# Design review: a minibinder against a Nitrospirota Lcl C-terminal domain

This site on the Lcl C-terminal domain-containing protein from Nitrospirota presents a chemically mixed surface. A helical stretch sets tryptophan, valine, leucine and small alanines among hydroxyl groups and an arginine, while nearby loops add prolines, charged side chains and backbone groups. A binder has to cover the nonpolar parts without stripping water from polar groups to which it offers no partner.

Target sequence: MEKVGRQTALWLVGAALAFLLRAPVGAEQAADRFTLVLDGAAVRDNRTGLIWEQEPDRIHDVWSASVARCLTKEVGGRKGWRAPSVDELKTLIDPTQHDPALPAGHPFSNIKSEIYWTATPHPTDDIVAWQISFFSGEPVTDQKSGTRRLWCVLGEPTK

Starting minibinder, 79 residues: QEYKSPDDFFLKRFGLTPKEVREIYKEWRKKMKDNPLGPGLLKSPAIFAAFFLMKNGVSASDVTPEEALLILKKFRKLQ

This is the structural model for those sequences.
């Protein structure tokens, strides 16, 4: 057997290993970005250190009740949940995606293309707060009397 | 149902003394301390009312407008 055969085998092994280590960056980054925690009840976003509910409540409520609900719940055996700021919730948006505007391969359930409240009030209008559409990923404002879903978060703010 | 005062309302409706209501308010303030928007949110009577009802297992649909106003009045006094 020629040395060419063994040298070819070493190249094939090296190429296969390099291929496996270089799987599509977008797909592997999404898989490496999110880690299931709290026995699957929550997801840690490794980019920000924030921990999100794996599946947000299906309840649609006015802004004040939505904010209060995060403060009263226990998810995955953890207390200390809160409503995210608009800037925190925006970190989940993938601008290349829509319907919903989340990274491909994300581990969340039942997000749908719905609108979610944030804890960020409008800076000058006391009856208005920020929300994010997960259809488009766009931040929008609405009156606090409107009813939307809420995605609760744990952790220190990223800003 | 008619109540003689906000404190009478909390006692009859929830079985809570004024001290116990103050403890729930302190818990709410503690939770808001860890919120990045906490200082602005601490001033919201609507968020406190929603928190209070949820802590006591009472749906907002089971609360009359008069009862809601009593909760809001108590929040103002606690500030």
């Amino acid at each position: 057997m020629e040395k060419v055969g063994r040298q070819t085998a070493l190249w094939l092994v090296g190429a296969a290993l390099a291929f496996l280590l270089r799987a599509p960056v977008g797909a592997e980054q999404a898989a490496d970005r999110f880690t299931l925690v709290l026995d699957g009840a929550a997801v840690r976003d490794n980019r920000t250190g924030l921990i999100w509910e794996q599946e947000p409540d299906r309840i649609h409520d006015v802004w004040s009740a939505s904010v209060a609900r995060c403060l009263t719940k226990e998810v995955g055996g953890r207390k200390g949940w809160r409503a995210p700021s608009v800037d925190e919730l925006k970190t989940l948006i993938d601008p290349t995606q829509h319907d919903p505007a989340l990274p491909a391969g994300h581990p969340f359930s039942n997000i749908k293309s719905e609108i979610y409240w944030t804890a960020t009030p409008h800076p000058t209008d006391d009856i208005v707060a920020w929300q994010i559409s997960f259809f488009s990923g766009e931040p929008v404002t609405d009156q606090k009397s409107g009813t939307r879903r809420l995605w609760c978060v744990l952790g220190e703010p990223t800003k | 149902q008619e109540y003689k005062s906000p404190d009478d309302f909390f006692l009859k409706r929830f079985g809570l003394t004024p001290k116990e209501v103050r403890e729930i308010y302190k818990e709410w303030r503690k939770k808001m301390k860890d919120n990045p928007l906490g200082p602005g949110l601490l001033k919201s009577p609507a968020i406190f009312a929603a928190f209070f009802l949820m802590k006591n297992g009472v749906s907002a649909s089971d609360v009359t407008p008069e009862e809601a106003l009593l909760i809001l009045k108590k929040f103002r006094k606690l500030q």

Every structure and binding effect here is computed by a model that predicts complexes and rates their interfaces; none is measured. Each variant is built from and compared with the reference, meaning the best design so far.

In the starting design, binder helix 4 lies against the target's helical stretch through Ile47, Phe51, Met54 and Lys55. Lys31 and Met32 of binder helix 2 meet target Leu71, with the lysine also hydrogen bonding to its backbone. Leu41 of binder helix 3 contacts target Trp63, and a binder loop carrying Pro36 and Leu37 reaches the target's loops.

## The face of the target helix

The first variant is W28F+M54K+L69R. Binder Met54 lies across target Ala65, Ala68, Arg69 and Thr72, whereas binder Trp28 in helix 2 only grazes target Leu71, and binder Leu69 in helix 5 has no consistent contact. Predicted binding is much weaker, and the model cannot place the binder with confidence. M54K is the natural suspect because it brings a positive charge near target Arg69, but its effect cannot be separated from those of the other mutations.

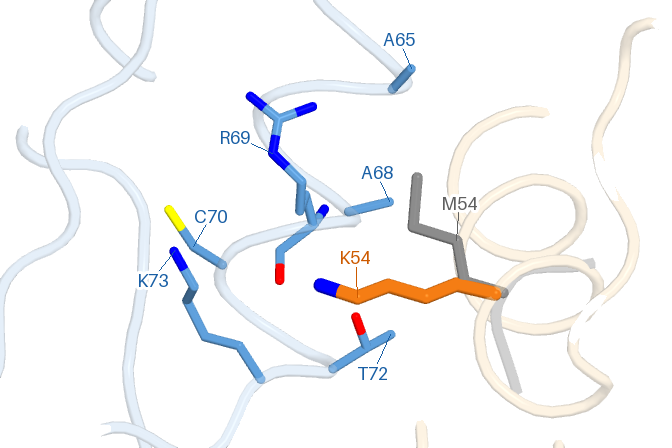
M54K overlaid on the reference pose near target Ala65, Ala68, Arg69 and Thr72, with the old side chain in gray, the new one in orange and target residues in blue. These views use one predicted model apiece and draw its polar contacts as dashes; a bond that most other predictions lack is treated as absent in the text.

F51I replaces the helix 4 phenylalanine that covers target Leu71 and Thr72. The variant ranks worse and yields no reliable complex. Isoleucine is also hydrophobic, so nonpolar character alone seems insufficient. A shorter side chain that branches near the backbone probably cannot match the reach and broad face of the ring.

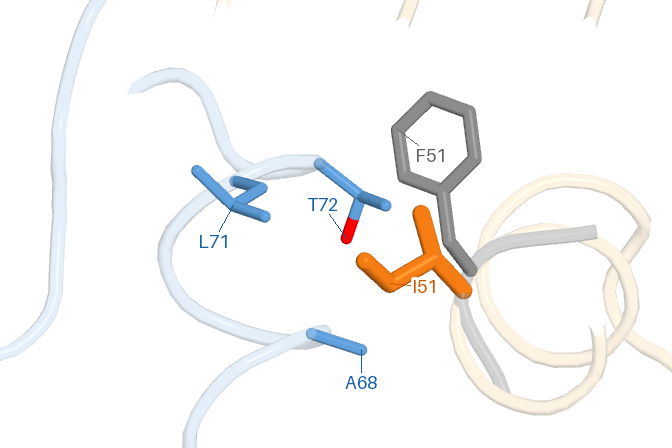
F51I on the reference pose, beside target Ala68, Leu71 and Thr72.

M54R changes only the binder methionine that spans target Ala65, Ala68, Arg69 and Thr72. Predicted affinity decreases, and the binding geometry becomes uncertain. Methionine is flexible and uncharged, which suits a surface of methyl groups and the hydrocarbon stem of an arginine. The replacement is flexible too, but its charged tip is probably costly to remove from water here.

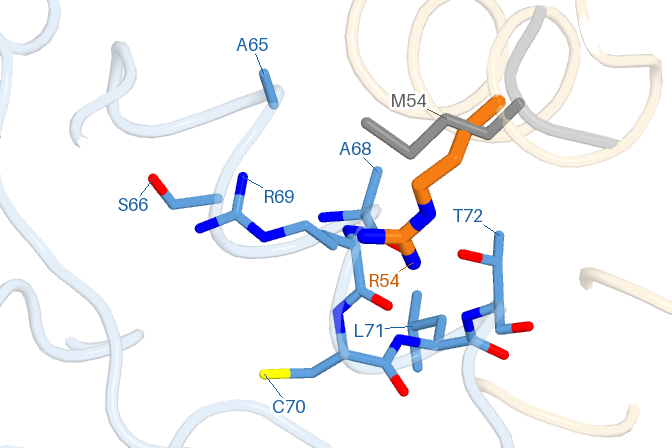
M54R superimposed on the reference pose, with target Ala65, Ala68, Arg69 and Thr72 among the residues drawn.

In binder helix 3, L41V shortens the leucine that rests against target Trp63. Predicted binding is reduced, with no dependable pose to inspect. One reading is that, with the neighbors it has in this design, valine gives up contact with the indole ring and nothing compensates. The starting design remains the reference.

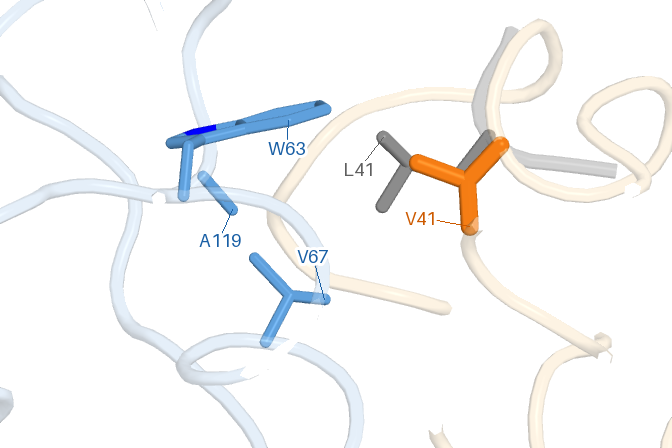
L41V on the reference pose, with target Trp63, Val67 and Ala119.

## The target loops and the adjoining helix

N35H alters a binder loop asparagine that makes only glancing contact with target Arg82 and Ala83. Predicted binding is much stronger, and the variant becomes the reference. Binder His35 lies against target Arg82 and forms a hydrogen bond to the backbone of target Ala83. The imidazole probably suits this spot because it combines a flat surface for the arginine with nitrogens capable of hydrogen bonding. As the only mutation, N35H can take the credit.

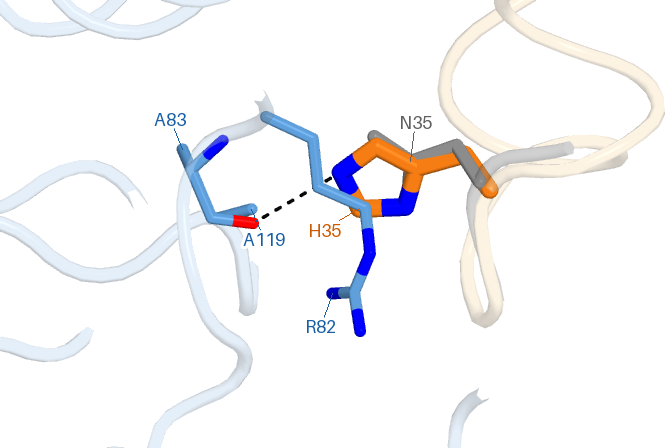
N35H with target Arg82, Ala83 and Ala119.

With histidine carried forward, L41F puts an aromatic ring in place of the binder leucine touching target Trp63. This variant ranks far worse, and its placement on the target is unresolved. Two aromatic rings can pair favorably, but only with enough room and a suitable angle. Phenylalanine may simply be too bulky and rigid for this space.

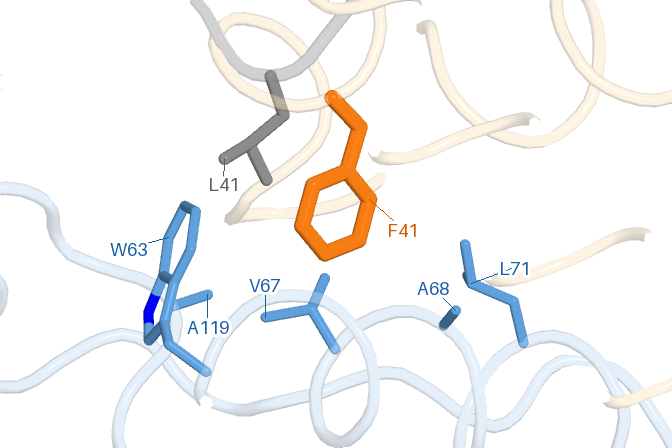
L41F overlaid on the reference pose among target Trp63, Val67, Ala68, Leu71 and Ala119.

L37D+A46Q+M54K spans the binder loop and helix 4. In the starting complex, binder Leu37 contacts target Ser85, Ala119 and Thr120, binder Ala46 brushes target Ser64, and binder Met54 covers the patch around target Ala68. Predicted affinity falls sharply, and no trustworthy pose emerges. Two nonpolar contact residues become charged at once, so the cost of burying charge is a plausible cause, although the share of each mutation is unknown.

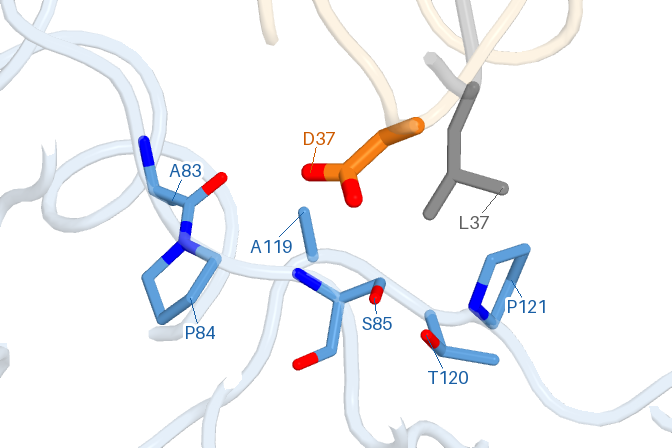
L37D on the reference pose, near target Ala83, Ser85, Ala119 and Thr120.

M54E places a negative charge where the binder methionine meets target Ala65, Ala68, Arg69 and Thr72. The result is a large reduction in predicted binding, without a well-defined complex. A salt bridge to target Arg69 looks possible on paper, yet both glutamate and arginine rank below methionine as single mutations. That pattern suggests that the patch favors nonpolar cover over a charge of either sign.

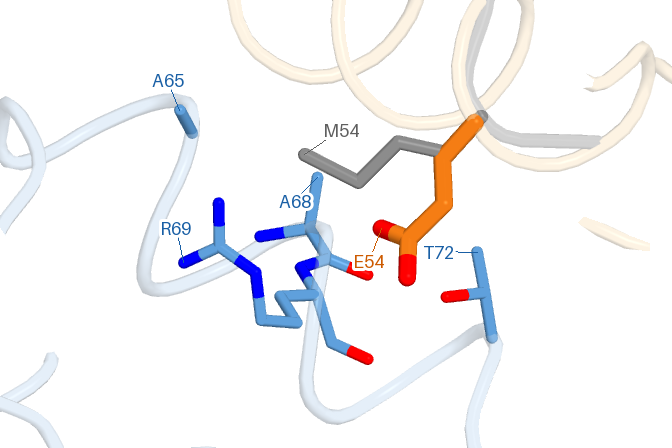
M54E superimposed on the reference pose, facing target Ala65, Ala68, Arg69 and Thr72.

## Binder helix 3 and its surroundings

G40I+A46N+L69R changes binder positions with little involvement in the interface. Gly40 in helix 3 and Leu69 in helix 5 make no persistent contact, and Ala46 only skims target Ser64. Predicted binding is improved, and all three mutations pass into the reference.

Binder Ile40 now reaches target Pro121, while binder Asn46 stays at the fringe of target Ser64 and binder Arg69 finds no regular partner. Isoleucine against the nonpolar proline ring is the likeliest explanation, and replacing glycine may also steady the helix. No variant tests G40I alone, however, so this remains an inference.

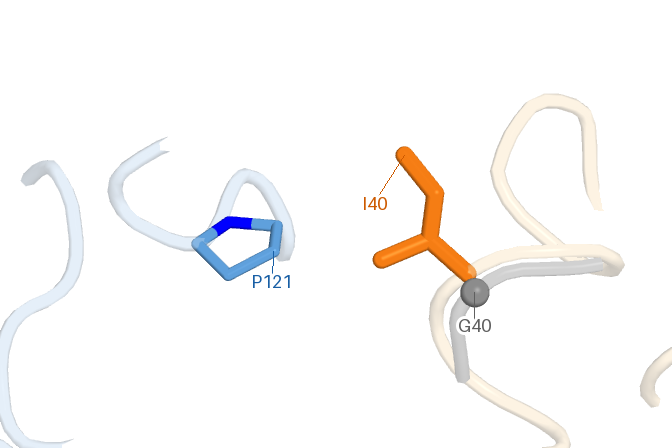
G40I beside target Pro121.

W28F+L41V reduces the size of two binder side chains. Trp28 has no stable target contact in this reference, and Leu41 still leans on target Trp63. Predicted affinity increases, making this the new reference.

Binder Phe28 stays out of regular contact, but binder Val41 now meets target Leu71, and binder Ile47 gains contact with target Ala68. L41V alone ranks worse in the starting design, so context matters. Binder Ile40, which touches target Trp63 as well as Pro121 in the new complex, may cover for the missing leucine and let the binder settle differently. W28F could also contribute through the binder's internal packing, and the gain belongs to the pair.

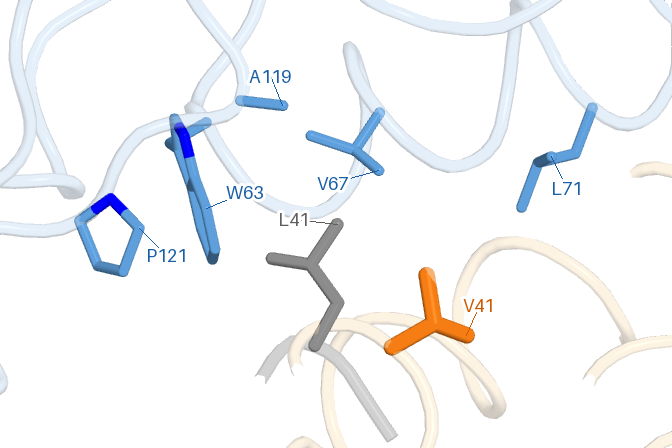
L41V with target Trp63, Val67, Leu71, Ala119 and Pro121.

## Binder helix 4

I47Y+F51V enlarges one side chain and shrinks another a turn away. Binder Ile47 sits against target Trp63, Ser64, Val67 and Ala68, and binder Phe51 covers target Leu71 and Thr72. Predicted binding is far weaker, and the model settles on no convincing arrangement. Tyrosine may crowd a closely fitted position, while valine probably lacks reach, as isoleucine seems to in F51I. Either or both could account for the loss.

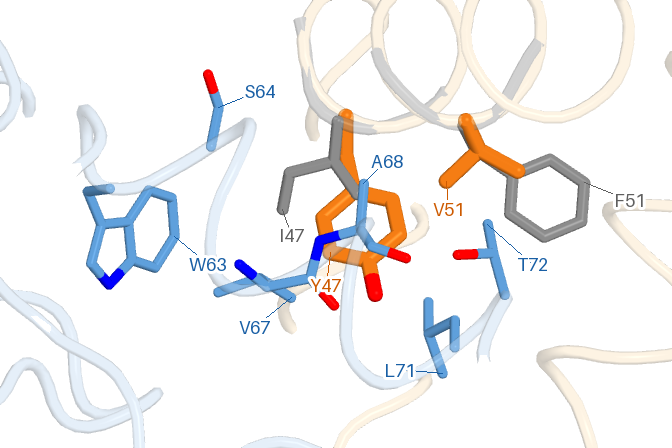
I47Y+F51V on the reference pose, along target Trp63, Ser64, Val67, Ala68, Leu71 and Thr72.

Further along the helix, M54K+K55Q replaces the binder methionine over target Ala65, Ala68, Arg69 and Thr72, together with the binder lysine that also touches target Thr72. The pair ranks much worse and cannot be positioned reliably. Net charge is conserved, but the positive charge moves onto the methionine's patch. The loss fits the single mutations at binder position 54, although a contribution from K55Q cannot be excluded.

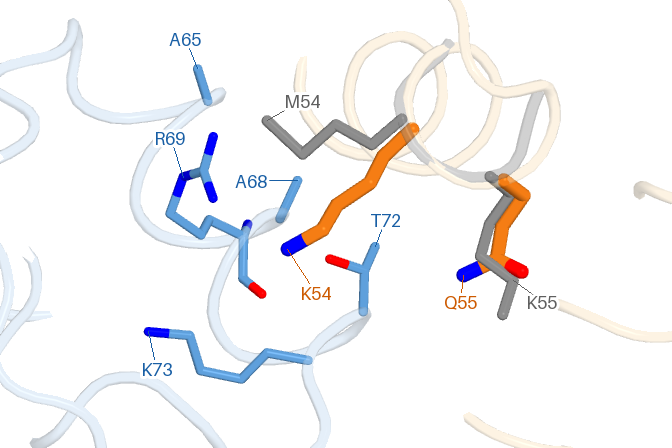
M54K+K55Q overlaid on the reference pose, with target Ala65, Ala68, Arg69, Thr72 and Lys73.

## Contacts at target Arg82, Pro121 and Leu71

H35E+I40A changes the binder histidine lying against target Arg82 and the binder isoleucine bridging target Trp63 and Pro121. Predicted affinity drops steeply, leaving the pose in doubt. Alanine is probably too short to span the same gap, and glutamate gives up the histidine ring. Any attraction between the glutamate and target Arg82 is evidently insufficient to offset the combined changes.

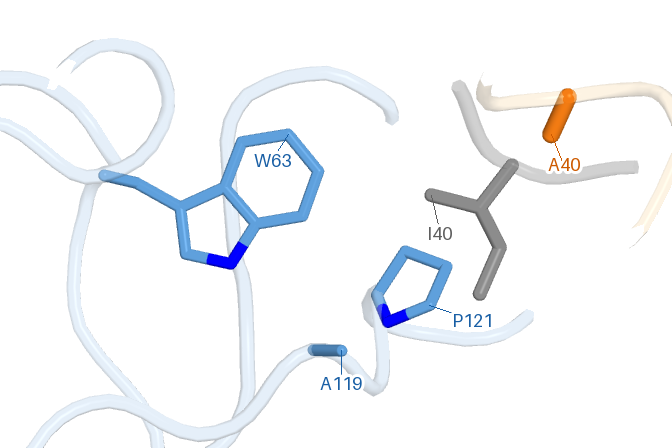
I40A on the reference pose, near target Trp63, Ala119 and Pro121.

H35W+F51T puts a larger ring at the binder position facing target Arg82, and a small polar residue in place of the binder phenylalanine on target Leu71 and Thr72. Predicted binding is greatly reduced.

Here the modelled complex is clear enough to examine. Binder Trp35 contacts target Arg82 and Ala119, while binder Thr51 keeps target Thr72 but loses Leu71. The binder loop also changes partners: Pro36 and Leu37 both lose target Arg82, and Leu37 trades target Ala83 for Ser85. Tryptophan may displace its neighbors while threonine leaves the target leucine less covered. An added contact at one position can thus accompany a poorer interface overall.

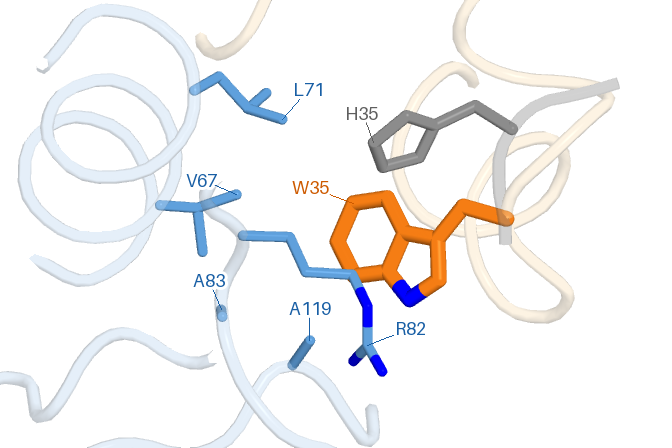
H35W with target Val67, Leu71, Arg82, Ala83 and Ala119.

V41F enlarges the helix 3 valine that now contacts target Leu71. The variant ranks far below the reference, with no credible bound arrangement. Phenylalanine at binder position 41 is strongly disfavored in two backgrounds, whether it replaces leucine or valine, which strengthens the inference that space here is limited.

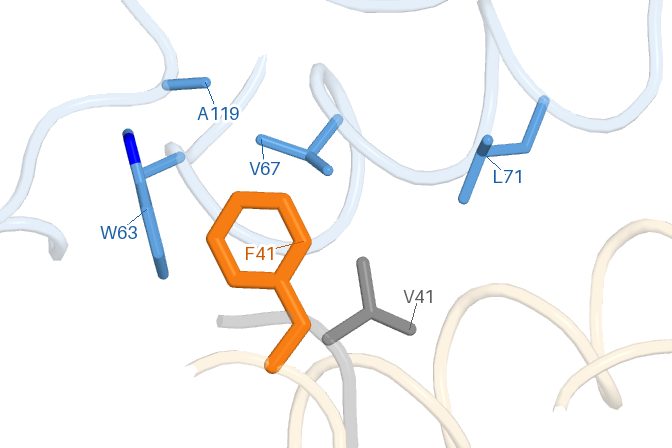
V41F superimposed on the reference pose among target Trp63, Val67, Leu71 and Ala119.

In binder helix 2, M32S substitutes serine for the methionine resting on target Leu71. Predicted binding becomes much weaker, and the model no longer locates the binder with any certainty. Binder Met32, Val41 and Phe51 all converge on that leucine, so a short polar side chain probably opens a gap in a shared hydrophobic cluster. The methionine may also support the binder's own fold.

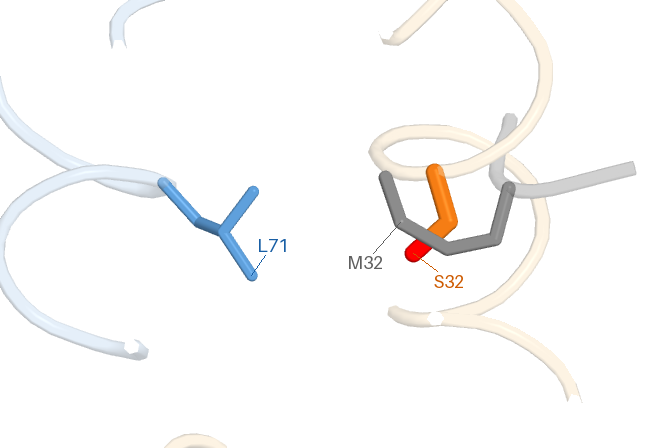
M32S on the reference pose, beside target Leu71.

## The rim at target Ser64

N46L exchanges the helix 4 asparagine that lightly brushes target Ser64 for a nonpolar residue of similar size. Predicted affinity decreases, so asparagine is retained. Binder Leu46 makes the same marginal contact, and the contacts therefore do not explain the difference.

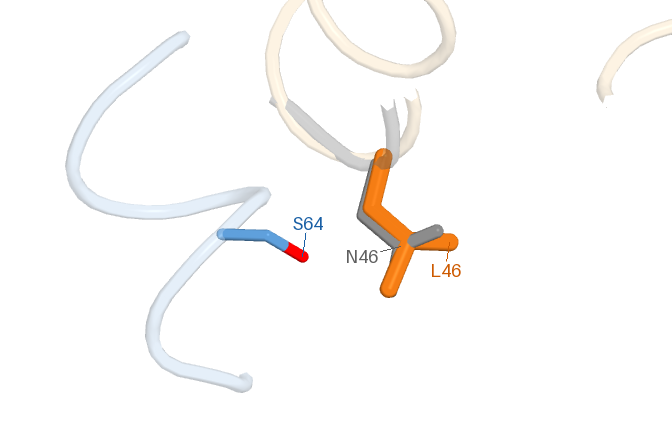
N46L next to target Ser64.

## The assembled interface

The best design overall is the reference established by W28F+L41V. Relative to the starting design it carries W28F+N35H+G40I+L41V+A46N+L69R. It ranks far better than the start, and its interface is predicted with confidence.

Final sequence: QEYKSPDDFFLKRFGLTPKEVREIYKEFRKKMKDHPLGPIVLKSPNIFAAFFLMKNGVSASDVTPEEARLILKKFRKLQ

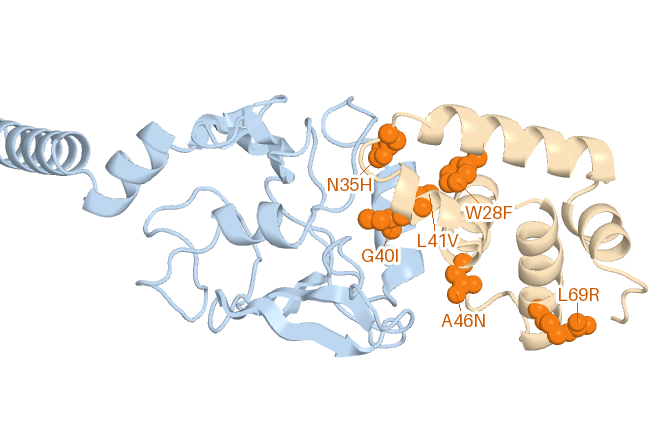
The whole final complex, with the target in pale blue, the binder in pale orange and the side chains that differ from the start as orange spheres.

Along the target helix, the predictions favor continuous, closely fitted nonpolar cover. Target Leu71 is best served by a long nonpolar side chain at binder position 32, an aromatic ring at 51 and a compact aliphatic residue at 41, where valine is favored only in the company of the other retained mutations. Binder Met54 suits the patch formed by target Ala65, Ala68, Arg69 and Thr72. The rest of this face comes from binder Ile47 around target Trp63 and Val67, binder Ala50 on target Ala65 and binder Lys55 on target Thr72, though none of these is tested alone.

At the target loops, the predictions favor histidine at binder position 35 against target Arg82, the clearest gain from a single mutation. Its hydrogen bond to target Ala83 is not among the final contacts, so the fit of the ring may be the more durable feature. Binder Pro36 covers target Arg82 and Pro157, binder Leu37 covers target Arg82, Ala83 and Ala119, and a branched hydrophobic residue at binder position 40 appears useful for linking target Trp63 and Pro121.

The predictions argue against a charge of either sign at binder position 54, phenylalanine at 41, serine at 32, smaller branched residues at 51 and leucine at 46. Evidence from combined mutations also counsels caution with glutamate or tryptophan at 35, aspartate at 37, alanine at 40 and tyrosine at 47. Although the site displays arginines, every variant that adds an acidic residue ranks far worse, and the favored designs meet those arginines with rings and nonpolar side chains.